# Substitutions in a nanobody against a Bacillaceae DUF1878 protein

A loop phenylalanine, lying near helices that present both hydrophobic side chains and glutamates, marks the site examined on this DUF1878 family protein from Bacillaceae. The binder was a nanobody of 113 residues. All structures and changes in binding were computed, and none was measured at the bench.

Target sequence: MDINEVMKRMNKLEYHQKLLLKVIENRNLEFFKLIVEKSLTEREVKDFFRLCEELSMELEEQKAEGFVYFHPLYNKFKYGLHKNLEPKEVVQACLAQGLFSSLMSEFVKYP

Starting nanobody: QVQLQESGGGLVQAGGSLRLSCAASGNIDISERTGWYRQAPGKEREFVAAIMSRGITDYADSVKGRFTISRDNAKNTVYLQMNSLKPEDTAVYYCASDYPLYWGQGTQVTVSS

Co-folded model of the target and the binder:
């Protein structure tokens, strides 16, 4: 194992340690718990947040245009999601932690 | 060292209004996601409202239409305008940033009937 791999693993461990301390302090951080369980890096989590922000903007634009069917947005979510994350599990974790409530409230409607 | 400072809490009669402020230190870029959570005695901390990097807002169903979140980037401050307050809005209100990774100390809001 080279030094670059060790540094990447150390950074991931430090990030997970920070998240675990917050989970202990606040029992309603189901998304952070999921990130630790699925071993996502900080960069991968930021990529997820960027995806959800883009989809949230698209959702509001489509609602303003009168759309009431958002399954295509849910498909974009599923295709953009990290391979270790299950779509339904992520939606529930986000709702429990209060992340992207409007977006996830629409997504929870689709199988 | 990251610091979020809430202010504007207090005692108000039902139907009244309050405006909460959350000032961040220069270490926090409040243009990221910043939001409000609340915790009533004996209950779990619950999401109230958030404002995201592109100005998109998100509200819990229980406060939609009554609360408005906004941001002043020049002052590095986020505001929560609370209108039509109800006794069930009584709680300690916490400012939180970064989904939330960082928390303020909280400010008490008490709504009397």

Numbering runs sequentially along each chain rather than following an antibody scheme. Substitutions always refer to the binder. Each design was built on and compared with the baseline, the best design up to that point.

## Design 1: Met52Asn/Asp58Glu/Leu101Asp

With Met52Asn/Asp58Glu/Leu101Asp, binding was expected to decrease relative to the baseline. In CDR2, Met52 had rested against the target's Phe100, while Asp58 had hydrogen-bonded to the target backbone from Phe100 to Ser102 and to the Ser102 side chain. Leu101 in CDR3 had no consistent contact. The variant could not be placed reliably. Lost hydrophobic contact or an overlong carboxylate might be responsible, but the substitutions were not separated.

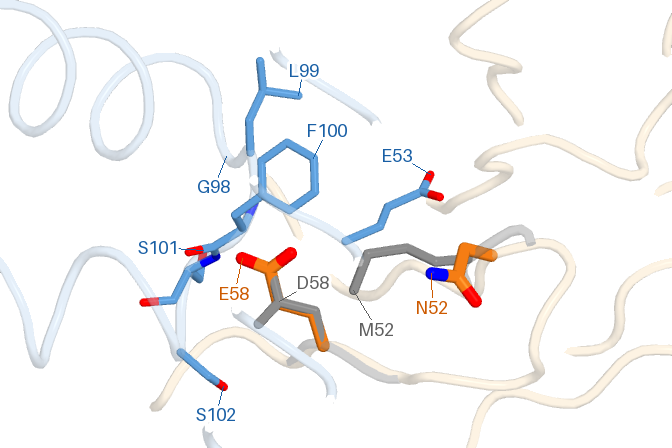
Asp58Glu and Met52Asn laid onto the baseline pose near target Phe100, Ser101 and Ser102, with old side chains gray, new ones orange and target residues blue. Throughout, dashed lines are the polar contacts of just the one model drawn; the discussion ignores those that don't recur across predictions.

## Design 2: Arg33Phe/Ile56His

Arg33Phe/Ile56His was predicted to have essentially no effect on binding. In CDR1, Phe33 exchanged the arginine's hydrogen bond to the target's Gly98 backbone for contact with target Leu99. In CDR2, His56 kept the isoleucine's contact with target Met57 and also reached target Glu53 and Ser56. Hydrogen bonds elsewhere were both gained and lost, so the changes may have offset one another. Neither substitution was kept.

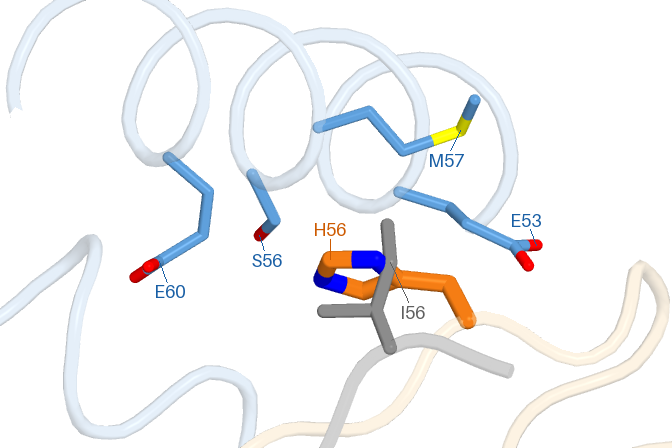
Ile56His beside target Glu53, Ser56, Met57 and Glu60.

## Design 3: Ile56Thr/Asp58Ser

Once Ile56Thr/Asp58Ser was made, the predicted interaction was weakened. Ile56 had leaned against target Met57, and Asp58 had bonded to the target's Phe100–Ser102 segment. No dependable arrangement emerged for the variant. Serine is short and uncharged and might not replace a carboxylate that accepts several hydrogen bonds, although Thr56 could also have contributed.

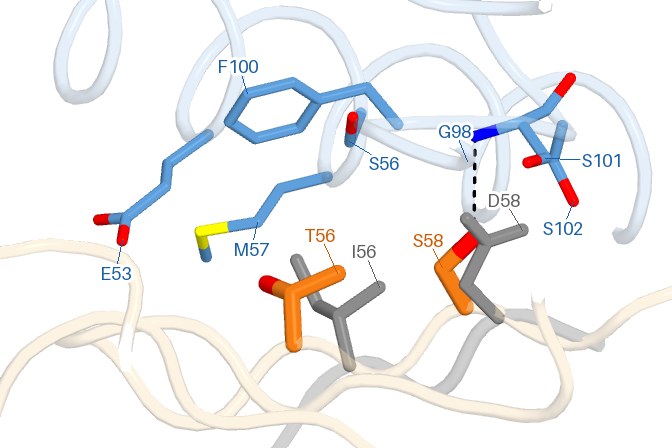
Asp58Ser and Ile56Thr near target Met57, Phe100, Ser101 and Ser102.

## Design 4: Asp58Ser/Tyr99Trp/Leu101Val

Carrying Asp58Ser/Tyr99Trp/Leu101Val, the nanobody was predicted to bind worse than the baseline. Tyr99 in CDR3 had nestled among target Phe32, Phe49, Leu99 and Phe100 while hydrogen-bonding to target Glu53. Tryptophan is bulkier and lacks the hydroxyl. However, the Asp58 carboxylate and the largely unengaged Leu101 were replaced too, and the variant's position was too uncertain to assign a cause.

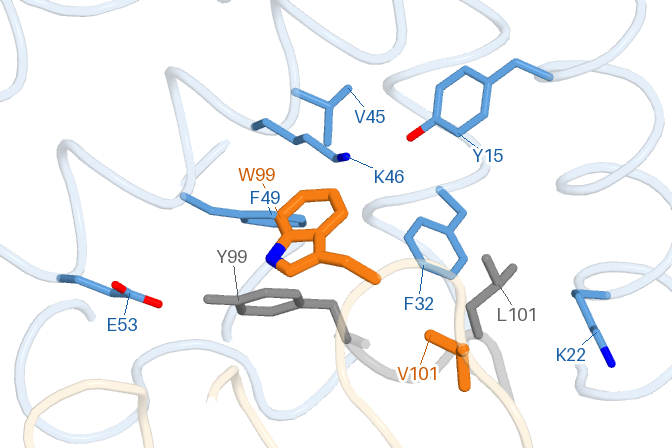
Tyr99Trp and Leu101Val laid onto the baseline pose near target Lys22, Phe32, Phe49 and Glu53.

## Design 5: Arg33Met/Pro100Asn

With Arg33Met/Pro100Asn, binding was expected to increase. Met33 gave up the bond to the target's Gly98 backbone and lay against target Phe100, a suitable partner for a flexible nonpolar chain. In CDR3, Pro100 had only grazed the target, whereas Asn100 hydrogen-bonded to the backbone of target Gln97 and touched target Leu99. The binder's framework Tyr37 also switched its backbone partner from target Gln97 to Gly98. Either substitution could have helped, and both entered the new baseline.

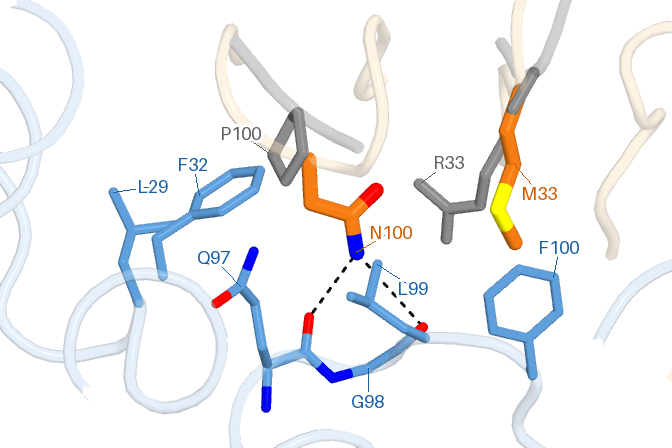
Pro100Asn and Arg33Met beside target Gln97, Gly98, Leu99 and Phe100.

## Design 6: Glu32Tyr/Met33His/Ile56Asn

Glu32Tyr/Met33His/Ile56Asn was computed to be favorable for binding. Position 32 in CDR1 made no consistent contact before or after. His33 only brushed the target's Phe100, against which methionine had rested, and Asn56 kept contact with target Met57 but not Glu53. These sparser contacts did not explain the gain. All three substitutions were carried forward.

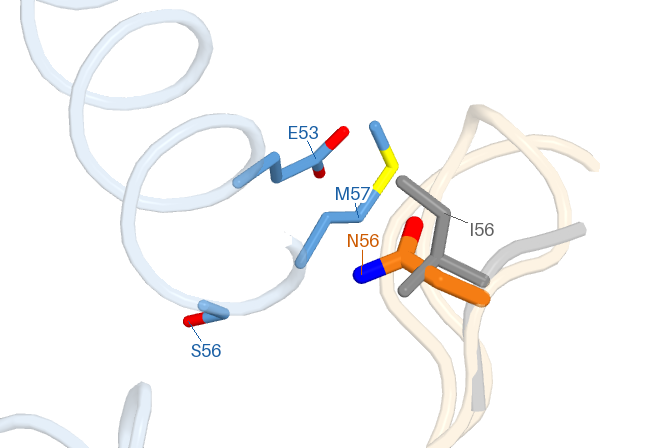
Ile56Asn beside target Glu53, Ser56 and Met57.

## Design 7: Tyr99Leu

Once Tyr99Leu was made, the predicted interaction was severely undermined. The binder's leucine touched target Phe32, Phe49, Leu99 and Phe100 and kept the backbone hydrogen bond to target Gln97, but it could not bond to target Glu53. Hydrophobic contact alone therefore seemed insufficient, even with new contacts to target Phe49 from the binder's Tyr32 and Ser53.

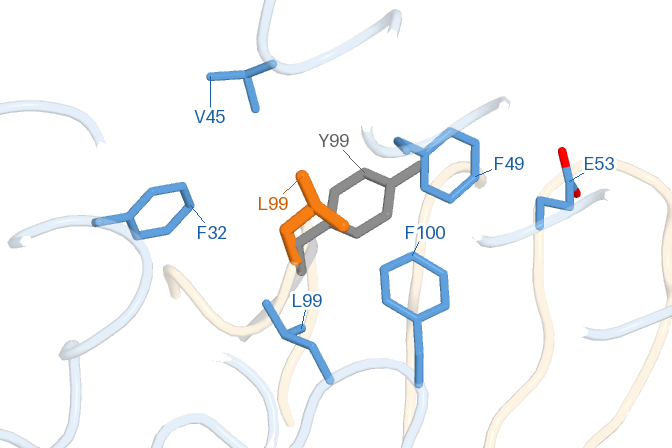
Tyr99Leu among target Phe32, Phe49, Glu53, Leu99 and Phe100.

## Design 8: Met52Lys/Asp58Phe

Carrying Met52Lys/Asp58Phe, the nanobody was predicted to bind far worse than the baseline. Met52 had lain against target Glu53, Ser56 and Phe100, and Asp58 had bonded to the backbone and side chain of target Ser102. No reliable complex was obtained. Lysine brought a charge to a partly nonpolar contact and phenylalanine removed a hydrogen-bond acceptor, either of which could have been costly.

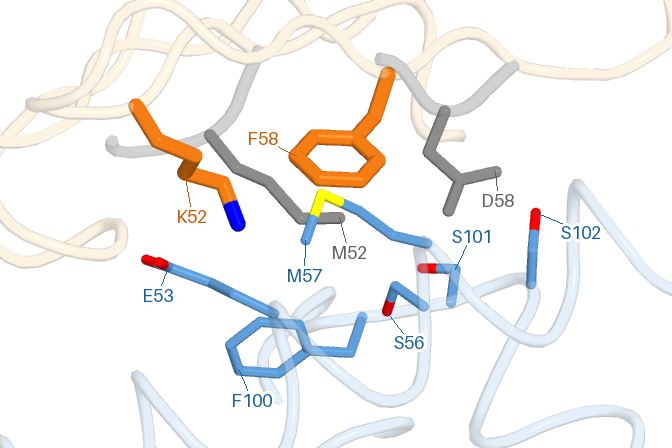
Asp58Phe and Met52Lys near target Glu53, Ser56, Phe100 and Ser102.

## Design 9: Asn100Arg/Leu101Met

With Asn100Arg/Leu101Met, binding was expected to fall sharply. The binder's Asn100 had bonded to the target's Gln97 backbone, and its Leu101 by now rested against target Lys22 and Phe32. The variant's placement was unresolved. Methionine preserved nonpolar character, making the long, charged arginine the likelier cause, although this pair alone could not establish that.

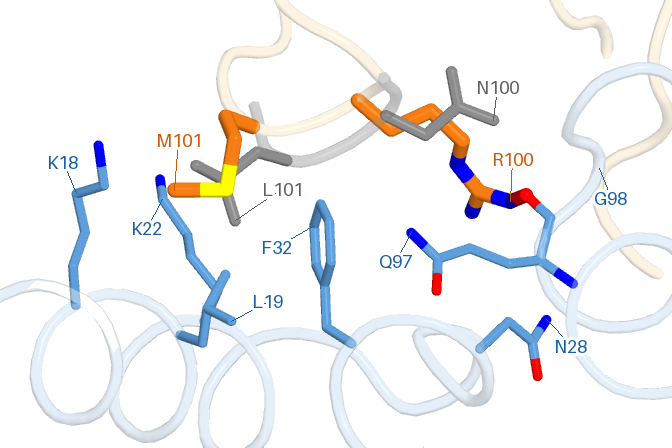
Asn100Arg and Leu101Met near target Lys18, Lys22, Phe32 and Gln97.

## Design 10: Tyr99Ser

Tyr99Ser was computed to be strongly unfavorable. Serine kept contact with target Phe49 and the backbone bond to target Gln97, but lost target Phe100 and Glu53. New contacts from the binder's His33 to the target loop did not compensate. A hydroxyl apparently needed the reach of the tyrosine ring to be useful here.

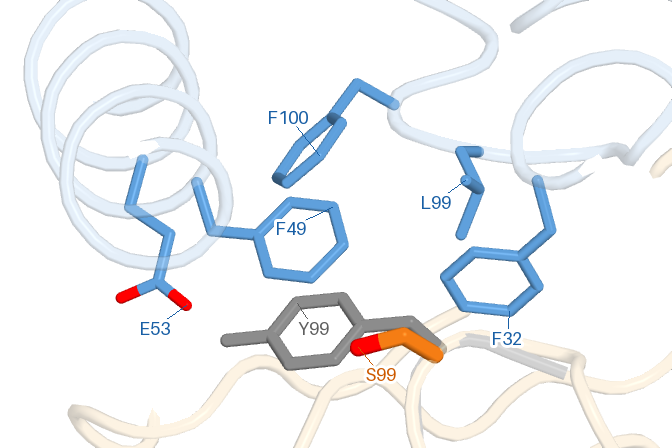
Tyr99Ser among target Phe49, Glu53, Leu99 and Phe100.

## Design 11: Tyr99Val/Asn100Ser

Once Tyr99Val/Asn100Ser was made, the predicted interaction was greatly weakened. Val99 touched target Phe49 and Leu99 but lost the tyrosine's bonds to target Glu53 and Gln97. Ser100 contacted target Phe32 instead of bonding to the Gln97 backbone. Given designs 7 and 10, removing the tyrosine could account for the decline, leaving the serine's effect unknown.

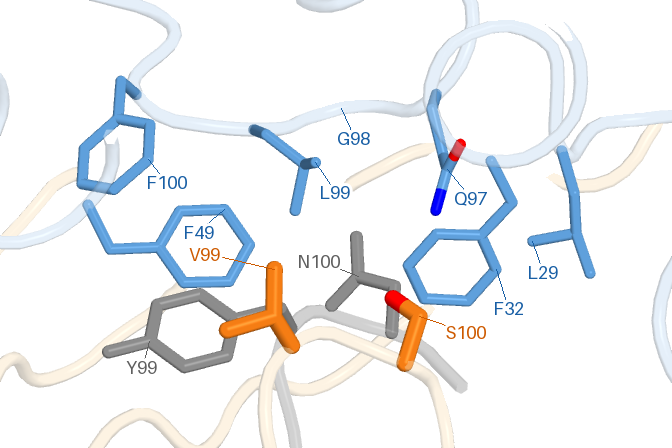
Tyr99Val and Asn100Ser near target Phe32, Phe49, Gln97 and Leu99.

## Design 12: Asn100Arg

Carrying Asn100Arg alone, the nanobody was predicted to bind far worse than the baseline. Asparagine had sat against the target's Gln97 backbone and Leu99, whereas the arginine variant could not be positioned with confidence. This substitution was thus sufficient for a loss like that in design 9, perhaps through crowding or repulsion from the target's nearby Lys18.

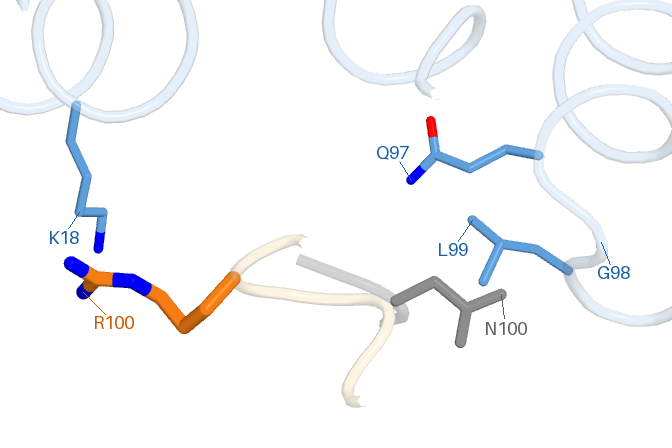
Asn100Arg laid onto the baseline pose near target Lys18, Gln97, Gly98 and Leu99.

## Design 13: Asn100Gly

With Asn100Gly, binding was expected to increase. Glycine lost the hydrogen bond to the target's Gln97 backbone and only skimmed target Leu29 and Phe32, while the binder's framework Phe47 regained contact with target Gly98. The asparagine's bond was evidently dispensable. Less bulk or greater backbone freedom may have let CDR3 settle better, consistent with the poor result for arginine. This design became the baseline.

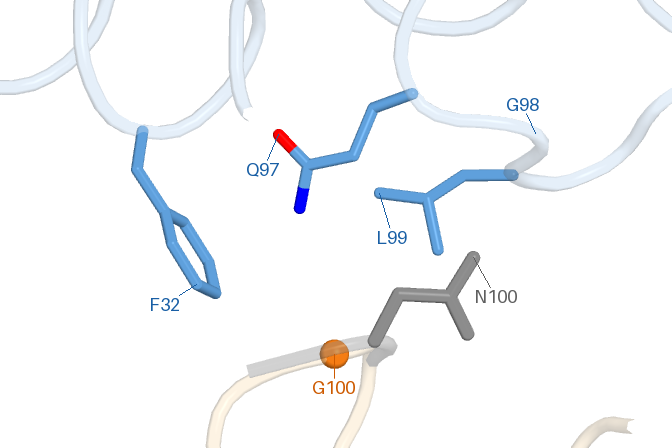
Asn100Gly near target Phe32, Gln97, Gly98 and Leu99.

## Design 14: Asp29Ser/Met52Leu

Asp29Ser/Met52Leu was predicted to be about neutral. Position 29 in the binder's CDR1 engaged the target with neither side chain. Leu52 retained contact with target Glu53 and Phe100 but not Ser56, suggesting that a second nonpolar residue could serve there. The baseline was unchanged.

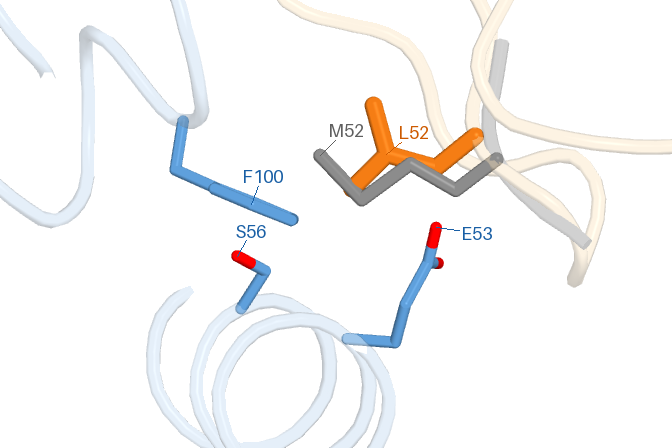
Met52Leu beside target Glu53, Ser56 and Phe100.

## Design 15: Met52Leu

Once Met52Leu was made alone, the predicted interaction was preserved at about the baseline level. The contacts matched those of design 14, so methionine's touch on target Ser56 appeared to matter little, as did Asp29Ser. Leucine offered no advantage and was not adopted.

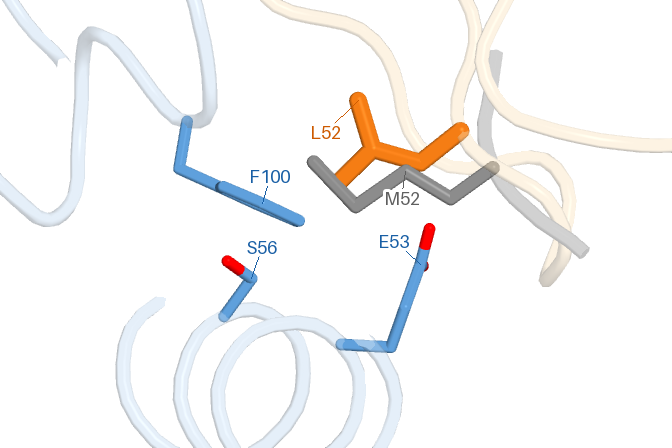
Met52Leu with target Glu53, Ser56 and Phe100.

## Design 16: Tyr99Lys

Carrying Tyr99Lys, the nanobody was predicted to bind far worse than the baseline. Tyrosine had bonded to target Glu53 while lying against target Phe49 and Phe100. Lysine could in principle pair with that glutamate, yet no credible binding arrangement emerged. A flexible charged chain was probably a poor replacement for a ring between aromatic neighbors.

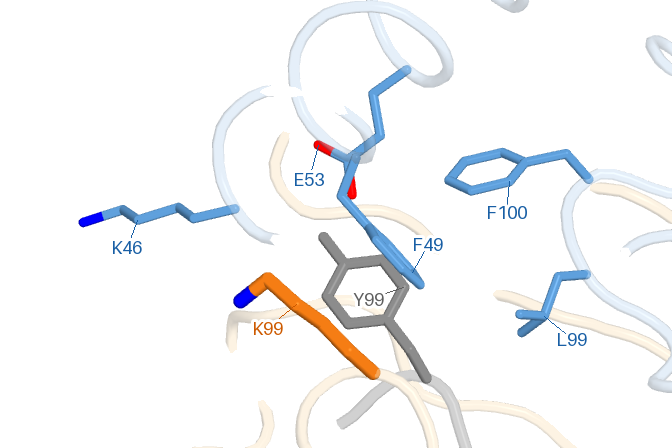
Tyr99Lys near target Lys46, Phe49, Glu53 and Phe100.

## Design 17: Arg54Glu/Tyr99Asp

With Arg54Glu/Tyr99Asp, binding was expected to drop steeply. Arg54 in CDR2 had formed a salt bridge with target Glu54 and touched target Met57, and Tyr99 had bonded to target Glu53. The variant had no well-defined placement. Both substitutions put a negative charge where a target glutamate had been engaged, so repulsion was plausible, but their shares could not be separated.

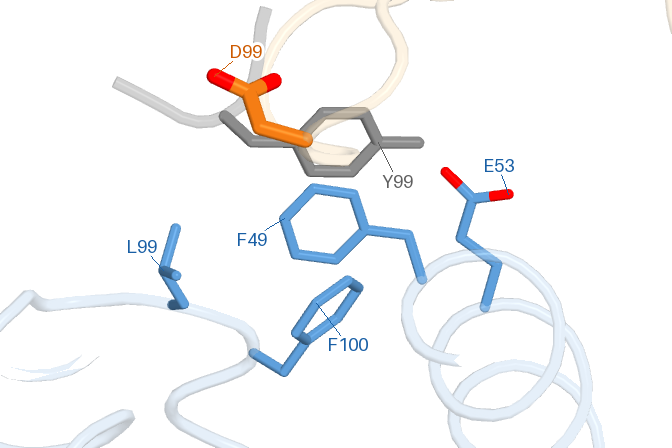
Tyr99Asp near target Phe49, Glu53, Leu99 and Phe100.

## The resulting nanobody and the site's preferences

Design 13 was the best overall, differing from the start by Glu32Tyr/Arg33His/Ile56Asn/Pro100Gly. It was predicted to bind far better than the starting nanobody, although its modelled interface was only moderately confident.

Final nanobody: QVQLQESGGGLVQAGGSLRLSCAASGNIDISYHTGWYRQAPGKEREFVAAIMSRGNTDYADSVKGRFTISRDNAKNTVYLQMNSLKPEDTAVYYCASDYGLYWGQGTQVTVSS

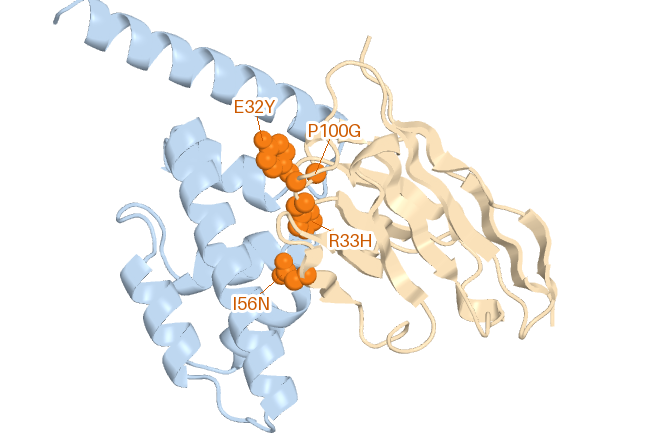
The whole final complex, with the target pale blue, the binder pale orange and side chains that differ from the start as orange spheres.

The predictions most clearly favored tyrosine at binder position 99, with a ring against target Phe49 and Phe100 and a hydroxyl reaching target Glu53. At binder position 100 they favored glycine over asparagine, and at 52 a nonpolar methionine or leucine against target Phe100. They also supported keeping Asp58 for hydrogen bonds to target Ser101 and Ser102, and Arg54 opposite target Glu54, although neither was substituted alone.

The binder's Ser53 bonded to target Glu53, its Leu101 lay against target Lys22 and Phe32, and its framework Tyr37, Arg45 and Phe47 engaged the target's loops. Binder positions 33 and 56 accepted varied side chains. The predictions argued against aliphatic, small or charged replacements for Tyr99, against arginine at binder position 100 and, less directly, against acidic residues facing the target's glutamates.